Q: The target is a bacterial rhodanese-like domain-containing protein, with this sequence: MLIVDTMPKKDSYDKEHIPGAVQFEFPIEEMKEMSAEQQAAFGKLLGADKARLIVVYCGFPKCGRSHNGAVWAKKLGYANVVRYVGGIKAWNEADYPVAKEQ

The starting binder is this nanobody: QVQLQESGGGLVQAGGSLRLSCAASGYTVSTNAMGWYRQAPGKEREFVAAILVGGLTLYADSVKGRFTISRDNAKNTVYLQMNSLKPEDTAVYYCAAVLVPNPGAQYWGQGTQVTVSS

Co-folded model of the target and the binder:
């Protein structure tokens, strides 16, 4: 499986993320189009195994970033995509461990 | 070396229950992410359930409310409790492990057959 943090790198991911998560920022607003360059970059991050579980999350339940991440992972042909709707907020409320970059 | 061994598969009537086990060696289930996948003949491998670092559980919509993933850290084992089984659940079930922080490495067991008869 691959866990994708859809929040900004510097302002969010580097400070706190789910252990083992990789980062790819998506906008909050509905992303109807994704450039060929962005699609190639996201596909490279997600990898060659189209059947691996992809888990996308952002900060909280109403955050649109992870919705965009899930939609575009599916459009790129990944068969097993799940949103962690509660996001990093619910993760912290459960007192689960976090990672940071330094 | 990581080794995963599934067990507990078999033939069961619709509406019945089975518990699958995945015993791990060379891998610590309490500090890593584990999952169950299934594959029916002629179909792609399908995600079933996962347990993440910290204990968060995730399920495919097709099994939610019927299947429960859990782990026993003392036995270094992950379980899949399958209730209210349907013929559509018939597949080979695979345990999978991902090393954290290196998510590029994923390990698979040999699989265990689950057959649900009507």
């Amino acid at each position: 499986m691959l866990i994708v943090d859809t929040m900004p790198k510097k302002d969010s991911y580097d400070k706190e993320h789910i252990p083992g998560a990789v980062q790819f920022e998506f906008p909050i607003e509905e992303m109807k189009e994704m450039s060929a360059e962005q699609q190639a970059a996201f596909g490279k991050l997600l990898g060659a195994d189209k059947a691996r579980l992809i888990v996308v999350y952002c900060g909280f339940p109403k955050c649109g970033r992870s919705h965009n991440g899930a939609v575009w992972a599916k459009k790129l042909g990944y068969a097993n995509v799940v949103r962690y709707v509660g996001g990093i907020k619910a993760w912290n409320e459960a007192d689960y461990p976090v990672a940071k970059e330094q | 070396q990581v080794q995963l061994q599934e067990s507990g598969g078999g033939l069961v009537q619709a509406g019945g229950s089975l518990r699958l086990s995945c015993a791990a060696s060379g891998y610590t289930v309490s500090t890593n992410a584990m999952g169950w996948y299934r594959q029916a003949p002629g179909k792609e491998r399908e995600f079933v359930a996962a347990i993440l670092v910290g204990g968060l559980t995730l399920y495919a919509d097709s099994v939610k409310g019927r299947f429960t993933i859990s782990r026993d850290n003392a036995k270094n084992t992950v379980y899949l409790q399958m209730n209210s089984l349907k013929p559509e659940d018939t597949a080979v079930y695979y345990c999978a492990a991902v090393l954290v922080p290196n998510p590029g490495a994923q390990y698979w067991g040999q699989g265990t057959q689950v057959t649900v008869s009507s």

A: Every structure and binding outcome here comes from computation, not from experiment.

Q: Numbering each chain sequentially, does the L52K mutant, edited in the binder's CDR2, gain or lose affinity compared with the starting design?

A: It is predicted to lose affinity. Binder L52 rests against target M1 and I3, and with lysine there the model finds no reliable pose. A charged amine is probably a poor replacement for leucine among these nonpolar side chains. The starting design remains the current lead.

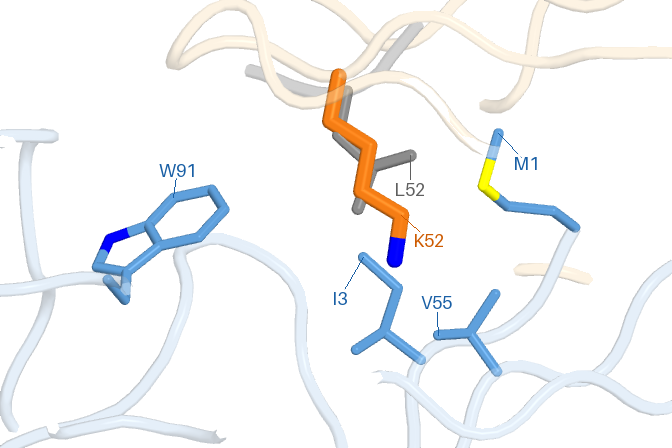
L52K, laid onto the earlier design's pose near target M1, I3, V55 and W91, with the old side chain gray, the new one orange and target residues blue. Each close-up shows one of several predicted models, with close polar atoms joined by dashes; the text counts only contacts that most of the models share.

Q: Is binding preserved, improved or reduced following L56M, also in CDR2?

A: Reduced, by prediction. Binder L56 lies against the rings of target Y84 and W91, while the methionine mutant has no dependable placement. Both side chains are hydrophobic, so leucine's particular shape may matter more than greasiness alone.

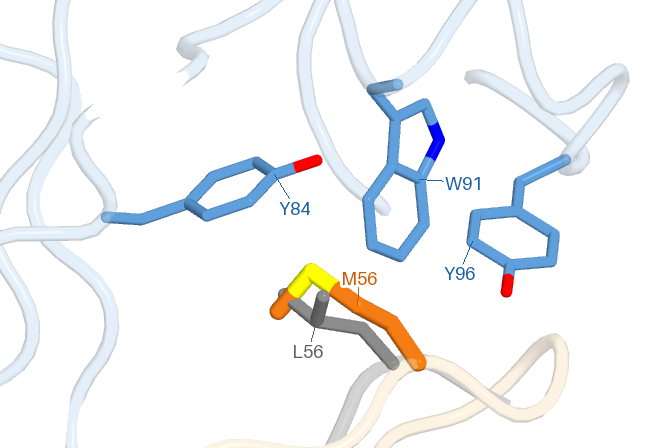
L56M with target Y84, W91 and Y96.

Q: Is the L58G mutant worse at binding than the current lead?

A: Yes, it is predicted to be worse. L58, in the binder's CDR2, touches V55 on a target strand. Glycine removes that side chain, and the modelled pose becomes uncertain. Lost nonpolar packing is the likely cause, perhaps along with a floppier backbone.

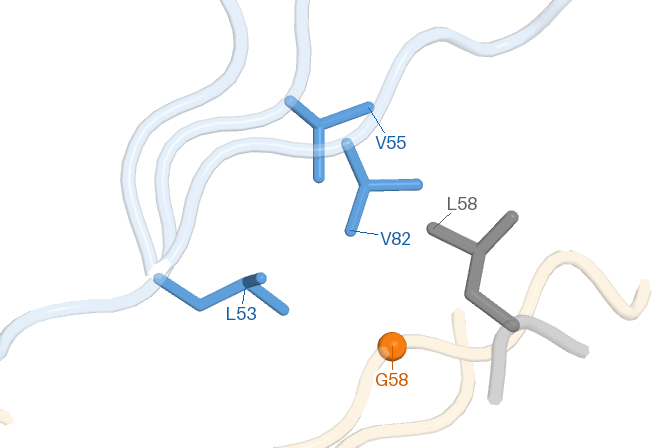
L58G with target L53, V55 and V82.

Q: Does G54L, in the same loop, make this a better binder?

A: No, a worse one in the model. Binder G54 only grazes target Y96 and P97, and the leucine mutant cannot be placed with confidence. There may be little room here, or the loop may need a backbone shape that glycine adopts easily.

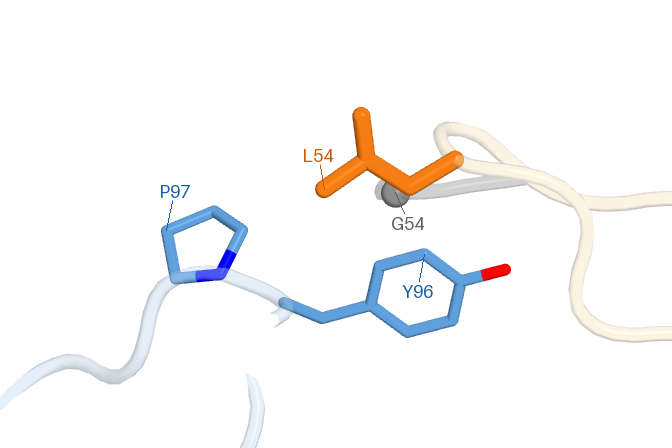
G54L with target Y96 and P97.

Q: Does G54D make it a weaker binder?

A: Yes, predicted binding is weaker. Glycine's light touch on target Y96 and P97 again gives way to an unreliable pose. Since greasy and charged replacements both cost binding, the trouble may be having a side chain here at all. The starting design is still the current lead.

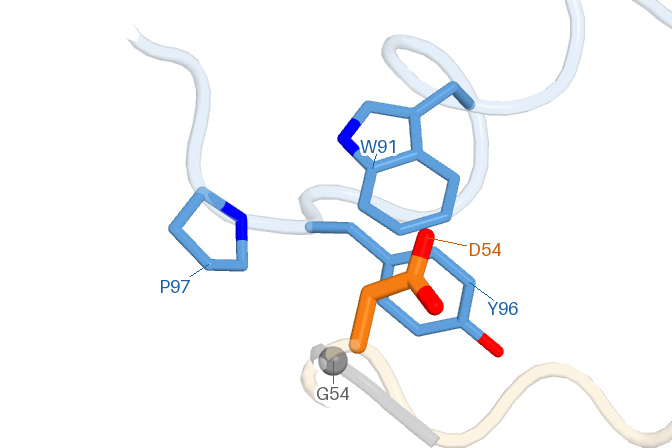
G54D, laid onto the earlier design's pose near target W91, Y96 and P97.

Q: Is the V98T mutant, edited in CDR3, going to bind worse?

A: No, it is expected to bind far better. Binder V98 simply leans on target M1, whereas threonine hydrogen-bonds to the M1 backbone. Binder L56 also picks up contact with target Y96. Threonine keeps valine's branched shape but swaps a methyl for a hydroxyl, which plausibly adds a bond without disturbing the fit. This mutant becomes the current lead.

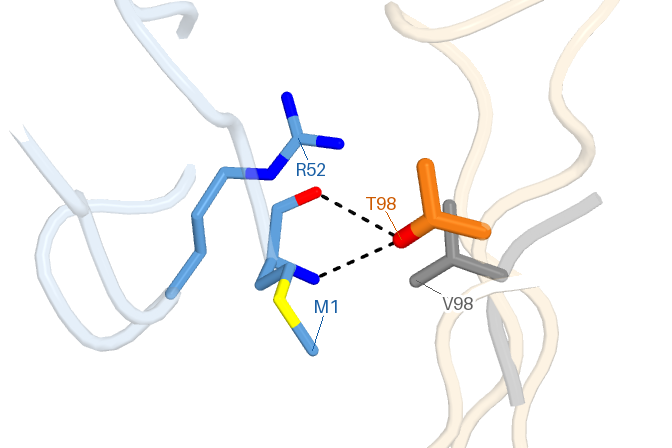
V98T with target M1 and R52.

Q: With N102R, G104L and Q106E together in CDR3, does the binder gain or lose affinity?

A: It gains predicted affinity. Binder E106 keeps the hydrogen bond that glutamine makes to the target's M1 backbone and adds a salt bridge with target R52, although it also sits near the like charge of target D49. Binder position 102 has no lasting contact before or after, and L104 gives up glycine's faint touch on target R52. Binder V100 now meets target P19.

The salt bridge is a tempting explanation, but this mutant cannot separate the edits. All three pass into the current lead.

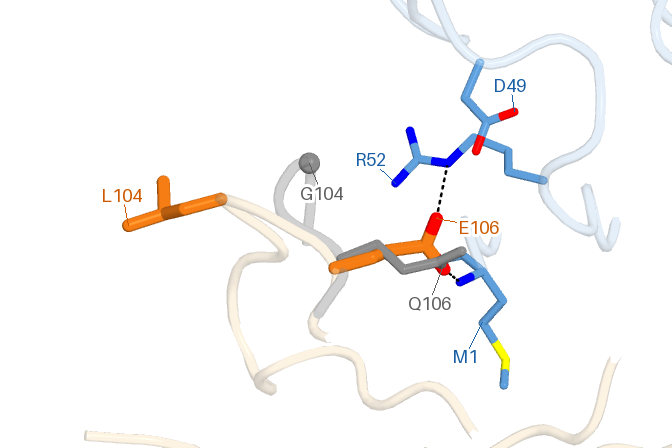
Q106E and G104L with target M1, D49 and R52.

Q: Is binding preserved, improved or reduced following T98R, V100F and P103Y, all in CDR3?

A: Greatly reduced, the model predicts. In the current lead, T98 bonds to the target's M1 backbone, V100 sits against target P19 and G20, and P103 touches target L2. The mutant has no trustworthy pose. Each replacement is bulkier, so crowding is plausible, but no single edit can be blamed, and none is kept.

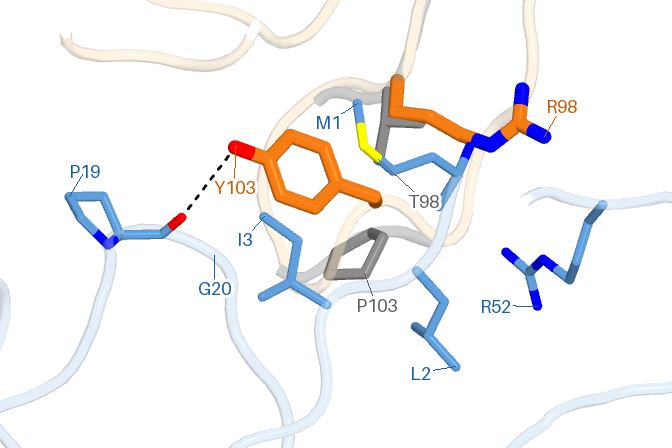
P103Y and T98R with target M1, L2, I3, P19, G20 and R52.

Q: Is the P101A mutant, in the same loop, worse at binding than the current lead?

A: No, it is predicted to be better. Binder P101 just brushes target G20, and alanine makes no persistent contact, so these contacts do not explain the gain. Removing proline's backbone restraint might let CDR3 settle more comfortably. P101A joins the current lead.

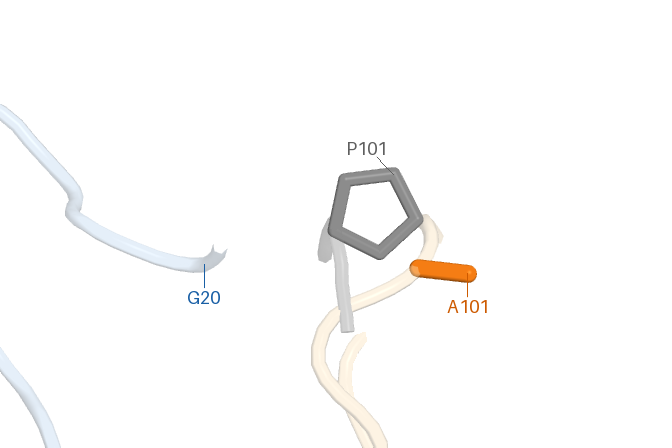
P101A with target G20.

Q: Does E106H make this a better binder?

A: No, it is computed to be a worse one. Binder H106 touches and hydrogen-bonds to target R52, but lacks glutamate's salt bridge and its bond to the target's M1 backbone. Elsewhere, binder A50 gains contact with target M1, and binder P103 with target V22 and R52. Binder V53 leaves target P19, and binder R102 loses a hydrogen bond that it makes to target Y13 in the current lead.

A mostly neutral histidine probably complements arginine less well than an acid does. E106 stays.

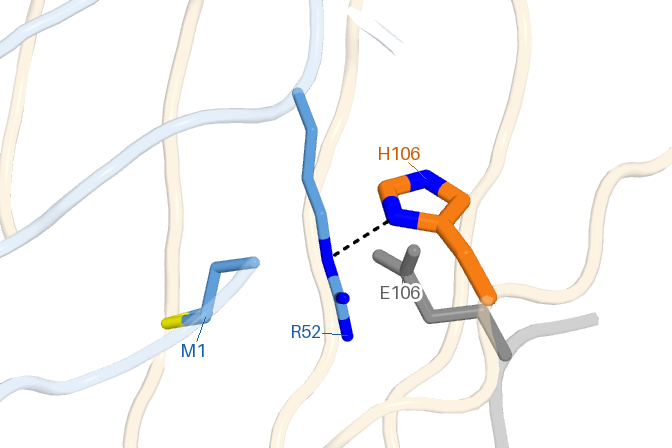
E106H with target M1 and R52.

Q: Does L52Y, back in CDR2, make it a weaker binder?

A: Yes, weaker in the prediction. Tyrosine retains leucine's contacts with target M1, I3 and W91, reaches target I18, and hydrogen-bonds to the target's P19 backbone. Binder V53, P103 and L104 gain contacts too. However, packing is lost between binder F47 and target V82, binder L56 and target Y96, and binder T98 and target M1.

The larger ring may win its contacts by unsettling the surrounding fit, so a residue that touches more is not necessarily an improvement. L52 stays.

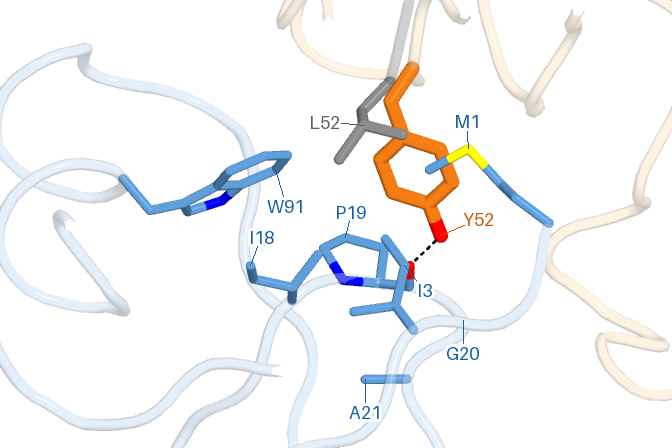
L52Y with target M1, I3, I18, P19, G20, A21 and W91.

Q: Is the E106F mutant going to bind worse?

A: Yes, it is expected to bind far worse. Phenylalanine lies against target R52, but its ring can make neither the salt bridge nor the hydrogen bond to the target's M1 backbone. Binder R102 again lets go of target Y13. Set beside histidine, this suggests that position 106 needs polar bonding, and preferably a negative charge.

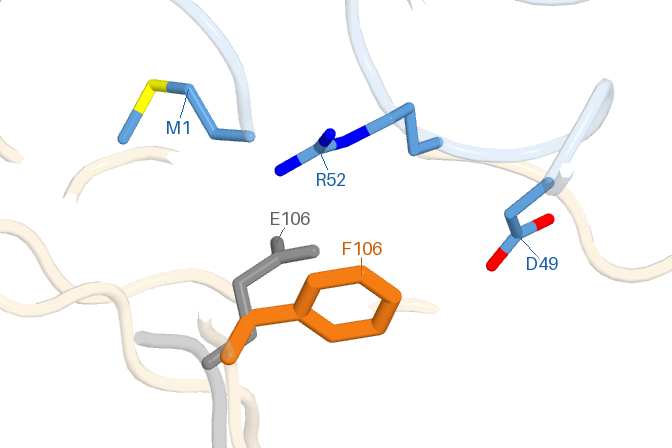
E106F with target M1, D49 and R52.

Q: Does the L58N mutant gain or lose affinity compared with the current lead?

A: It loses a great deal of predicted affinity. Binder L58 covers target V55 and V82, and with asparagine no convincing pose emerges. Asparagine is close to leucine in size, but the valine side chains offer its amide no partner. Together with the glycine result, this points to a need for hydrophobic bulk.

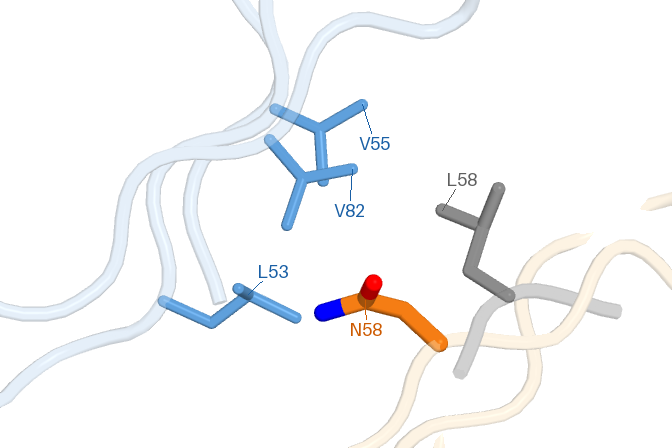
L58N with target L53, V55 and V82.

Q: Is binding preserved, improved or reduced following G54Q?

A: Sharply reduced, according to the model. Where glycine only skims target Y96 and P97, glutamine presses on target W91 and Y96, and its backbone hydrogen-bonds to Y96. But the whole binder shifts. Its A33 leaves target M1, and its framework Y37 loses both packing and a hydrogen bond with target L53. Making room for a side chain at position 54 appears to cost more than it returns.

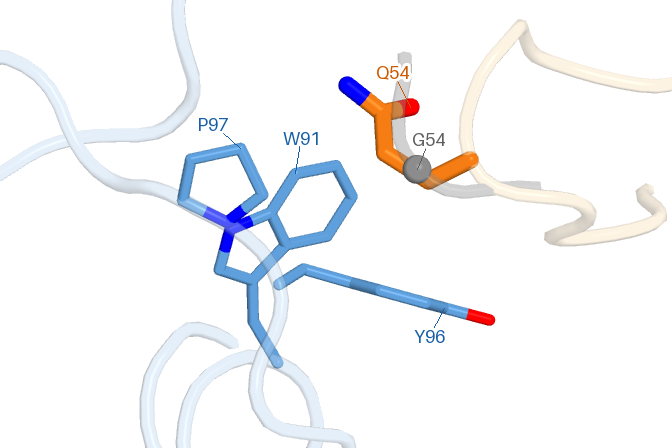
G54Q with target W91, Y96 and P97.

Q: Is the L56I mutant worse at binding than the current lead?

A: Yes, it is predicted to be much worse. Isoleucine touches the same target residues as leucine, Y84, W91 and Y96, although binder L52 loses contact with target I3. That small change does not readily explain so large a drop. As with methionine, shape may be the issue, since isoleucine branches nearer the backbone and could seat CDR2 differently.

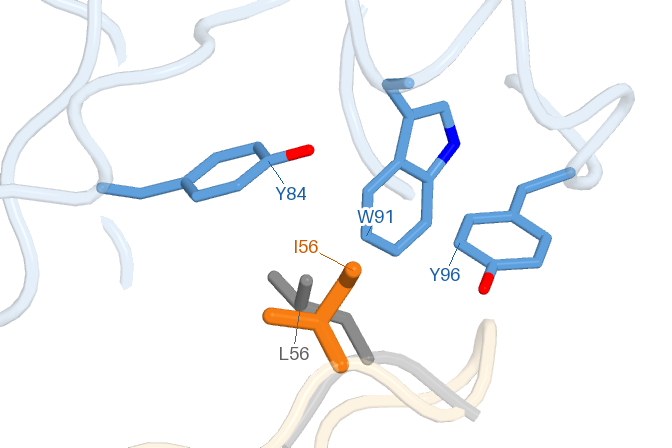
L56I with target Y84, W91 and Y96.

Q: Do M34W in CDR1, G55F in CDR2 and V100N in CDR3 together make this a better binder?

A: No, a far worse one, by prediction. Binder positions 34 and 55 hardly reach target M1 and Y96, respectively, before or after. N100 trades valine's packing against target P19 and G20 for a glancing touch on G20. Binder G54 gains a backbone hydrogen bond to target Y96, but binder L56 loses its packing with Y96, T98 its packing with target M1, and R102 its bond to target Y13.

The added rings seem to bring bulk without useful contact, though the blame cannot be divided among the edits. The current lead stands.

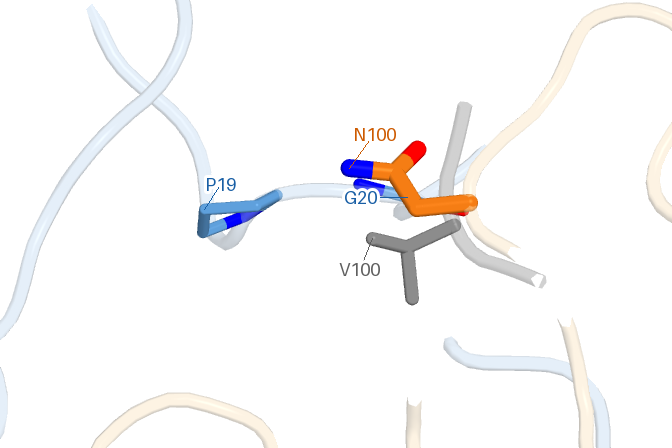
V100N with target P19 and G20.

Q: Which design comes out best overall?

A: The one carrying V98T, P101A, N102R, G104L and Q106E, all in CDR3. It is predicted to bind far better than the starting design, with a confidently modelled interface.

Its sequence is: QVQLQESGGGLVQAGGSLRLSCAASGYTVSTNAMGWYRQAPGKEREFVAAILVGGLTLYADSVKGRFTISRDNAKNTVYLQMNSLKPEDTAVYYCAATLVARPLAEYWGQGTQVTVSS

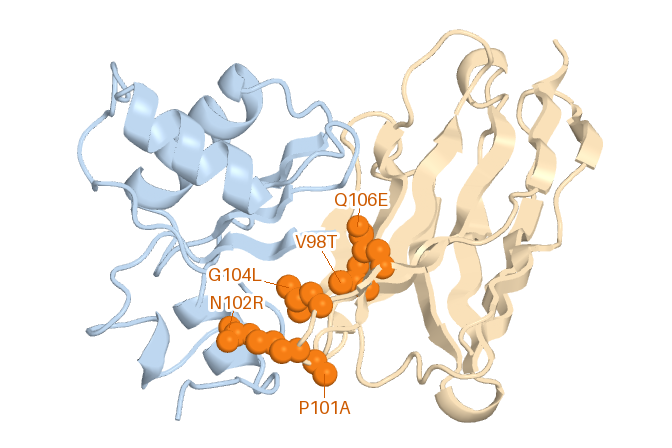
The whole final complex, with the target pale blue, the binder pale orange and side chains that differ from the start as orange spheres.

Q: What does this target want from a binder?

A: The predictions favor closely fitted leucines in CDR2: binder L52 against target M1, I3 and W91, L56 against target Y84, W91 and Y96, and L58 against target V55 and V82. Beside them, position 54 does best as glycine.

In CDR3 they favor polar partners for the target's M1 backbone, namely a small hydroxyl-bearing side chain at 98 and a glutamate at 106, which also pairs with target R52. Alanine is preferred to proline at 101. Binder V100 covers target P19 and G20, and R102 bonds to target Y13 and E101, though neither is tested alone.

The modelled interface also draws on the binder's framework, which no edit probes: Y37 holds target L53, F47 meets target L53, N80 and V82, and R45 forms a salt bridge with target D49.

The predictions argue against charged or polar replacements for the leucines at 52 and 58, even conservative swaps at 56, any of the tested side chains at 54, and rings in place of the acid at 106. Above all, they disfavor new contacts that come at the expense of the surrounding fit.